# Nanobody mutations against a very short patch repair endonuclease

Target, very short patch repair endonuclease from Bacilli: MLDVMTEEQRRKNMRAIKSVSKLESIVTKVLWKEGFRFRRNSKKLEGKPDISIKKYKVVIFIDSCFFHRCPLHGNIPKTNHEFWKKKLERNQERDKEVNQYYERLNWNILRIWEHDVKNDIEDVVRAISTFIKESKVN

Starting nanobody (both chains numbered sequentially): EVQLVESGGGLVQAGGSLRLSCVASGINISKSSMAWYRQPPGNERDWVATILRVIGVYADSVKGRFTVSRDNAKNTLYLQMNSLEPEDTATYYCWDDLAIIWGQGTLVTVSS

The predicted pose of the binder on its target:
Amino acid sequence: MLDVMTEEQRRKNMRAIKSVSKLESIVTKVLWKEGFRFRRNSKKLEGKPDISIKKYKVVIFIDSCFFHRCPLHGNIPKTNHEFWKKKLERNQERDKEVNQYYERLNWNILRIWEHDVKNDIEDVVRAISTFIKESKVN
Amino acid sequence: EVQLVESGGGLVQAGGSLRLSCVASGINISKSSMAWYRQPPGNERDWVATILRVIGVYADSVKGRFTVSRDNAKNTLYLQMNSLEPEDTATYYCWDDLAIIWGQGTLVTVSS
């Protein structure tokens, strides 16, 4: 892949990746302390879920608002617009494909936006905890 | 065909209450994270609330006043809006994370 981004764009992109990774780490640490056991960042499962529990058919994605075009923050940058448009639209299309994959297999899938975590991490952790517990029954 | 159709908007006095509905067809919303967004006249879209399965998460501006909920039997998402303020005037939109789709919107006008 040719890198057509400017140095400033590269720095902004790395900050966005770092921000989501930090939030994901905080969420998983709290879940682990609460006694949940799971795999992080599985490369073998479709879509490379951030959290997975194969035994209960659970996958959880914590999505960057920028890279996954959240409904609020998913603006396409004006700088290098065609590059970002193609990349972000492909990410969205892939997300839809991944969602359909798990839905067809009757897996328990949960997607959480970066802005949900930033707004109230305690509610997000509670939502994930409840989701996992419900998935164990099924 | 997947659709989200909002309803329940209208004109209401400040301090009043209103309940918005978002009826889904072509998808089963019980498995989704869903959300409400709003666009005030002449302004950018704001996030209002998200339901992560059964847990609601809210923007600071609506915490304690708005409640998001869902009725899986009716395939419907709700937004209960209490203690409405003129600043809540907006077109309210429903969103489904798994289907990646918007509703068409319902207008709420809060008069002083």

All structures and binding outcomes here were predicted computationally, and none was measured experimentally.

## CDR1 and CDR2 at the target's strand and adjoining helix

In round 1, mutating binder serine 33 to glutamine was predicted to be helpful. Both side chains hydrogen-bonded to the backbone of target Arg111, but the longer glutamine also lay against Leu110 and Arg111, which probably improved the fit. Elsewhere, binder Lys31 gained a hydrogen bond to target Asn106, while binder Thr50 lost one to target Asp116. This design became the parent.

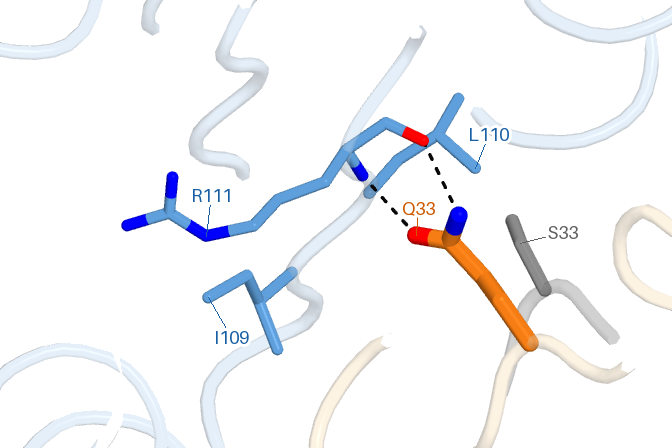
Serine 33 to glutamine beside target Leu110 and Arg111, with the old side chain gray, the new one orange and target residues blue. The close-ups each come from a single predicted structure, whose polar contacts are dashed; the text counts only contacts that most of the models share.

Round 2 combined glutamine 33 to glutamate with valine 54 to histidine, and computed binding fell sharply. Glu33 kept the backbone hydrogen bond but no longer packed against target Arg111. His54 rested on target Thr130, which valine had only grazed. Neither mutation could be blamed from this round alone, and both were dropped.

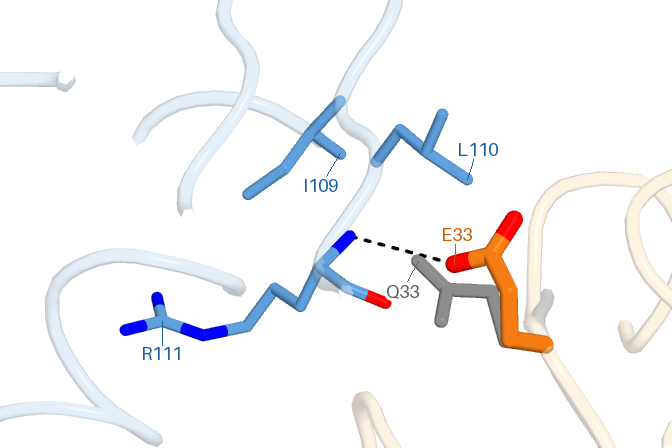
Glutamine 33 to glutamate, with target Ile109, Leu110 and Arg111.

Arginine 53 to leucine, in round 3, ranked lower than the parent. Leucine preserved the contact with target Phe131 but could replace neither arginine's hydrogen bond to target Asn108 nor its salt bridge to Glu134. A purely hydrophobic side chain seemed insufficient here, and arginine was retained.

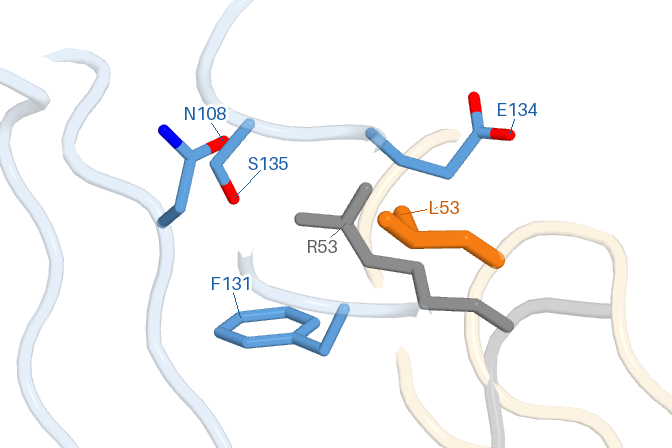
Arginine 53 to leucine, with target Asn108, Phe131 and Glu134.

Computed binding went up in round 4 with valine 54 to serine. Valine had made little contact with the target helix bearing Thr130 and Glu134, whereas the serine hydroxyl hydrogen-bonded to Glu134. That bond apparently outweighed the accompanying loss of binder Arg53's salt bridge to the same glutamate. Ser54 joined Gln33 in the parent.

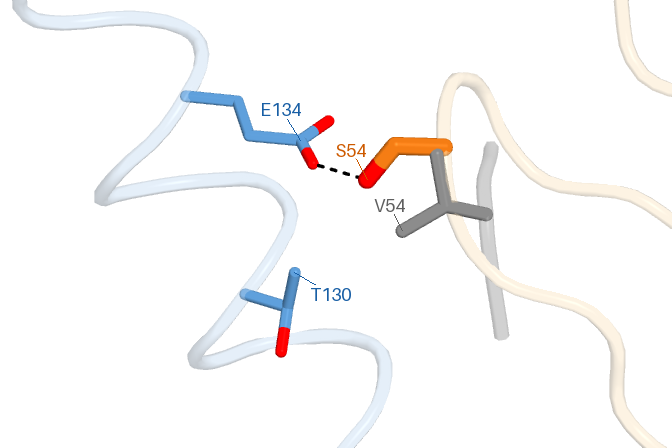
Valine 54 to serine, with target Thr130 and Glu134.

## CDR3 and CDR1 around target Arg111 and Trp113

Round 5 paired aspartate 97 to leucine with leucine 98 to isoleucine, and the design ranked lower. Leu97 traded a hydrogen bond to target Trp113 for packing against Arg111 and Trp113. Ile98 kept the backbone hydrogen bond to target Asn99 but shifted its contact from Arg111 to Glu103. Either change could have been responsible, and the parent stood.

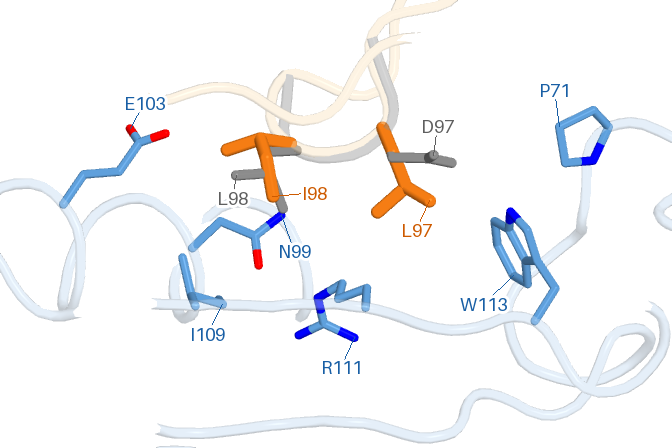
Aspartate 97 to leucine and leucine 98 to isoleucine, with target Asn99, Glu103, Arg111 and Trp113.

Round 6 tested glutamine 33 to glutamate alone, which was predicted to be very harmful. The hydrogen bond and packing with target Arg111 disappeared, and the new carboxylate sat near target Asp116. Glutamate resembles glutamine in shape but carries a negative charge and lacks its amide hydrogen-bond donor. That difference may also have accounted for round 2. Gln33 stayed.

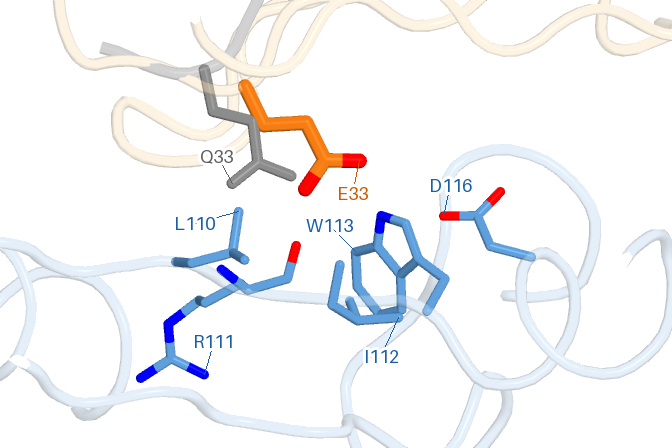
Glutamine 33 to glutamate, with target Arg111 and Asp116.

## CDR2 and CDR3 at the hydrophobic patch and its rim

In round 7, leucine 52 to phenylalanine together with isoleucine 55 to leucine raised computed binding. Leu52 had touched only target Leu110, while the larger ring also reached Ile112 and Ala127, bridging strand and helix. Position 55 moved its contact along that helix from Thr130 to Arg126 and Ala127. Fuller coverage of this largely nonpolar surface was a plausible cause, although the mutations were not separated. Both were carried forward.

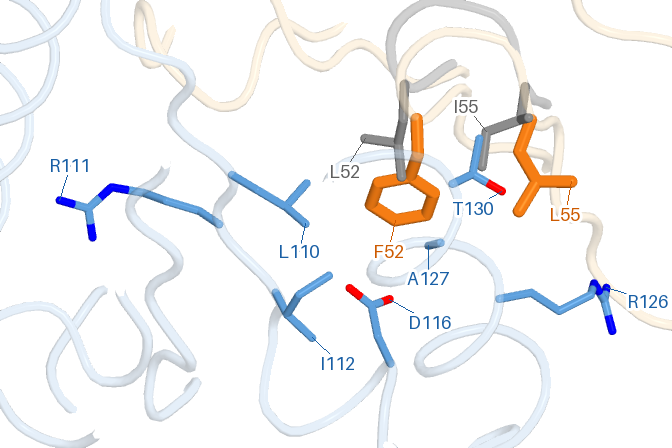
Leucine 52 to phenylalanine and isoleucine 55 to leucine, with target Leu110, Ile112, Arg126, Ala127 and Thr130.

Phenylalanine 52 to tyrosine with aspartate 97 to phenylalanine, in round 8, was predicted to be harmless but no improvement. Tyr52 covered the same patch as phenylalanine. Phe97 gave up the hydrogen bond to target Trp113 and lay against both Trp113 and Arg111, suggesting that the bond was dispensable in this combination. The parent was kept.

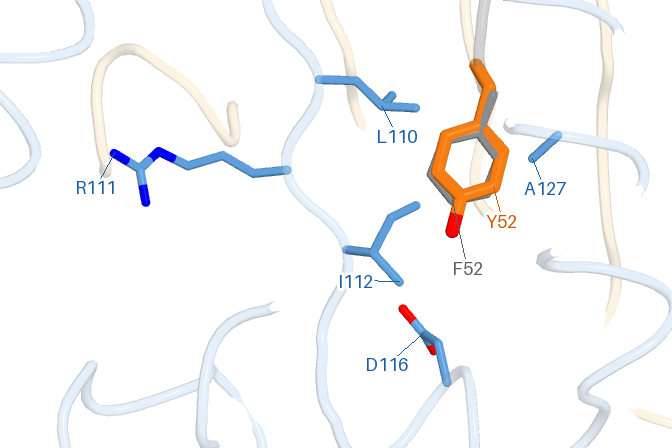
Phenylalanine 52 to tyrosine, with target Leu110, Ile112 and Ala127.

Round 9 introduced arginine 53 to valine and serine 54 to lysine, and computed binding went down. Val53 still touched target Phe131 but lost the hydrogen bond to Asn108, as leucine had. Lys54 replaced serine's hydrogen bond to target Glu134 with a salt bridge, while binder Gln33 lost its bond to the target backbone. The new charge pair apparently did not offset these losses, and neither mutation was adopted.

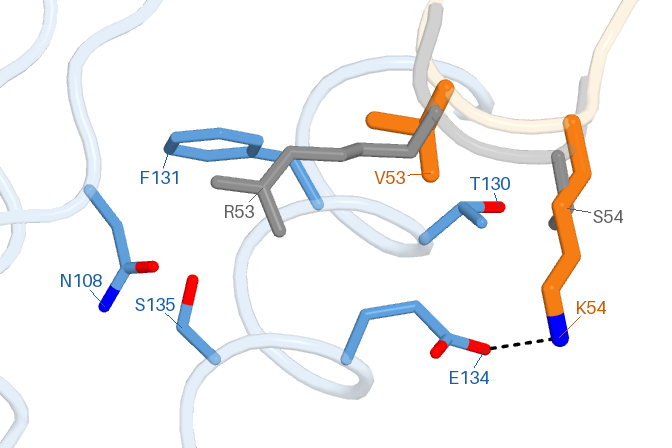
Arginine 53 to valine and serine 54 to lysine, with target Asn108, Phe131 and Glu134.

The ranking was essentially unchanged by serine 54 to threonine in round 10. Threonine preserved the hydrogen bond to target Glu134 and added some packing against it. The shared hydroxyl seemed to be what mattered, and serine remained.

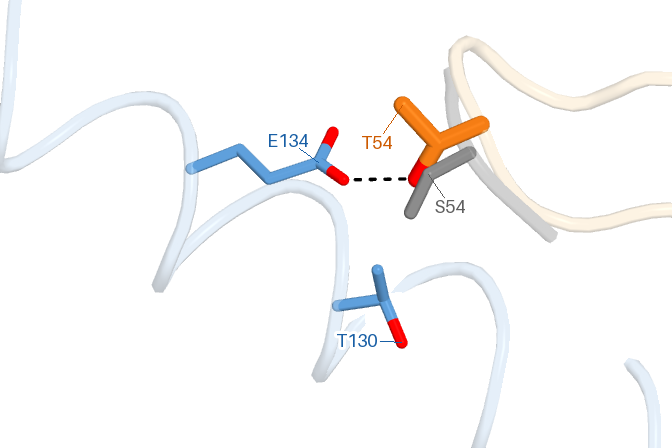
Serine 54 to threonine, with target Thr130 and Glu134.

## CDR1 and CDR3 along the strand and the Gln92–Lys96 helix

In round 11, glutamine 33 to leucine plus aspartate 97 to leucine was predicted to be harmful. Leu33 leaned on target Leu110 but could not hydrogen-bond to the Arg111 backbone. Leu97 again exchanged the bond to target Trp113 for nonpolar contact. Losing these polar anchors together probably cost more than the packing returned, and the pair was discarded.

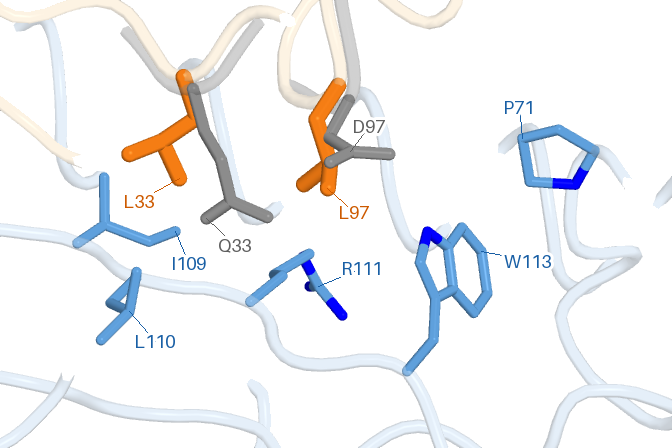
Glutamine 33 to leucine and aspartate 97 to leucine, with target Leu110, Arg111 and Trp113.

Isoleucine 100 to glutamate ranked lower in round 12. Isoleucine had rested against target Gln92 and Lys96. Glutamate still touched Lys96, though without a salt bridge, lost Gln92 and came close to target Asp95. Charge repulsion and reduced packing were likely causes, and Ile100 was kept.

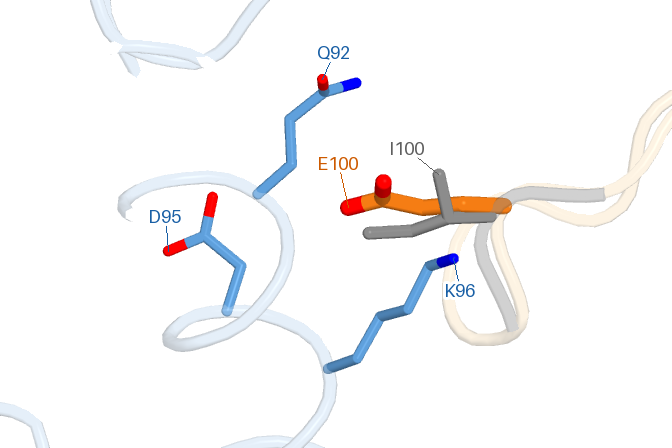
Isoleucine 100 to glutamate, with target Gln92, Asp95 and Lys96.

## CDR2, CDR3 and CDR1 at the polar edges

Computed binding declined in round 13, which combined serine 54 to lysine with valine 57 to asparagine. This time Lys54 scarcely met target Glu134, so serine's hydrogen bond went unreplaced. Asn57 hydrogen-bonded to target Asp123, where valine had simply packed. Binder Phe52 also shifted from target Ile112 to Phe131, and binder Lys31 and Arg45 lost hydrogen bonds. With changes so dispersed, no single cause stood out, and the parent remained.

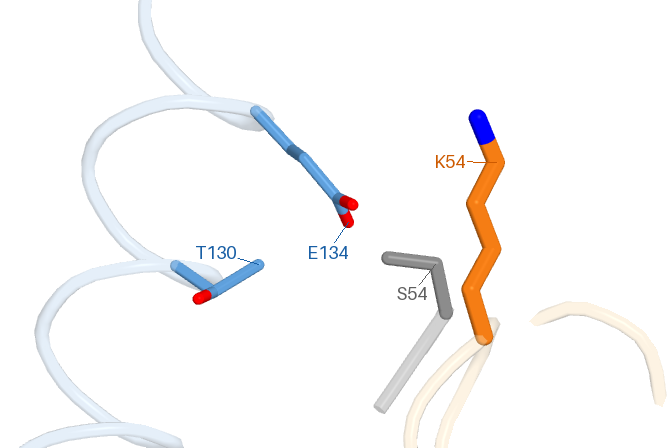
Serine 54 to lysine, with target Thr130 and Glu134.

Round 14 joined arginine 53 to tyrosine with aspartate 97 to glycine, a pair predicted to be harmful. Tyr53 kept the hydrogen bond to target Asn108 and packed against Asn108, Phe131 and Glu134. Gly97, having no side chain, lost both the bond and the packing with target Trp113. That vacancy was the more obvious liability, but neither mutation was tested alone, and neither was retained.

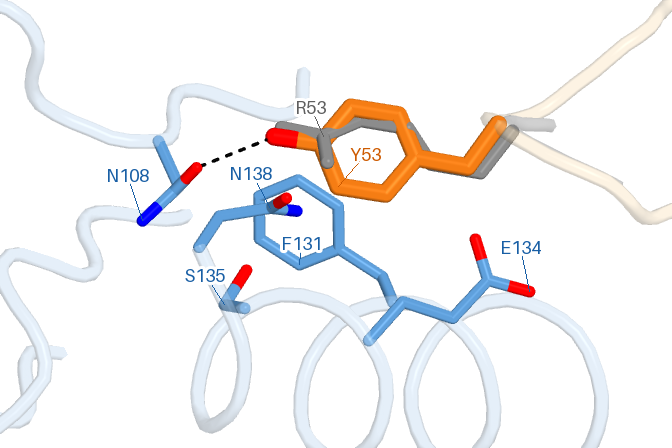
Arginine 53 to tyrosine, with target Asn108, Phe131 and Glu134.

Lysine 31 to histidine, in round 15, was predicted to be harmless. Lysine had hydrogen-bonded to target Asn106, while histidine found no persistent partner, so this bond to a target loop probably contributed little. With nothing gained, Lys31 stayed.

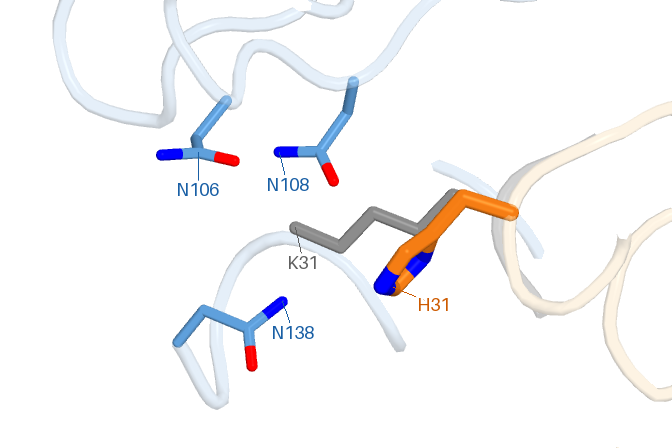
Lysine 31 to histidine, with target Asn106 and Asn108.

## The interface as a whole

The best design came from round 7 and carried Gln33, Phe52, Ser54 and Leu55. It ranked far higher than the starting nanobody, and its interface was predicted with confidence.

Its sequence: EVQLVESGGGLVQAGGSLRLSCVASGINISKSQMAWYRQPPGNERDWVATIFRSLGVYADSVKGRFTVSRDNAKNTLYLQMNSLEPEDTATYYCWDDLAIIWGQGTLVTVSS

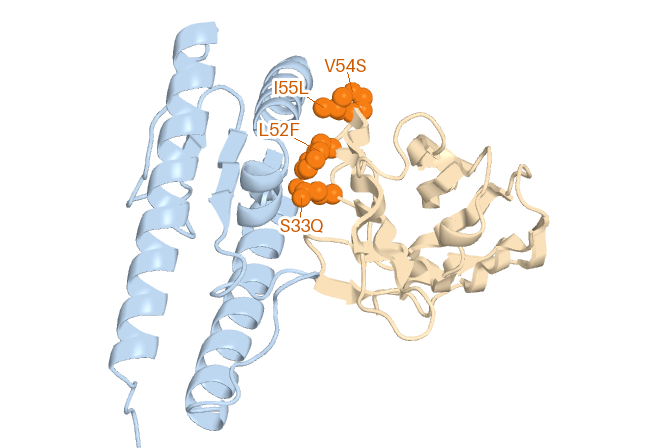
The final complex, with the target pale blue, the binder pale orange and side chains that differ from the start as orange spheres.

The predictions favored a hydrophobic center bordered by hydrogen bonds. At the center, an aromatic residue at binder position 52 covered target Leu110, Ile112 and Ala127, with Leu55 alongside on the helix. Around it, they favored a neutral amide at 33 for the target Arg111 backbone, arginine at 53 for target Asn108 and Phe131, and a small hydroxyl side chain at 54 for target Glu134.

In CDR3, Asp97 engaged target Trp113, although phenylalanine was tolerated there alongside Tyr52. Leu98 held target Asn99 through its backbone, and Ile100 supplied nonpolar contact with target Gln92 and Lys96. Binder Tyr37, Arg45, Trp47, Trp95 and Trp102 met the target's Pro71–Leu72 loop but were never varied.

The predictions argued most strongly against glutamate at binder position 33, near target Asp116. They also disfavored glutamate at 100, near target Asp95, and aliphatic replacements for Arg53. Lysine at 54 and leucine or glycine at 97 appeared only in lower-ranking pairs, so the evidence against them was less direct.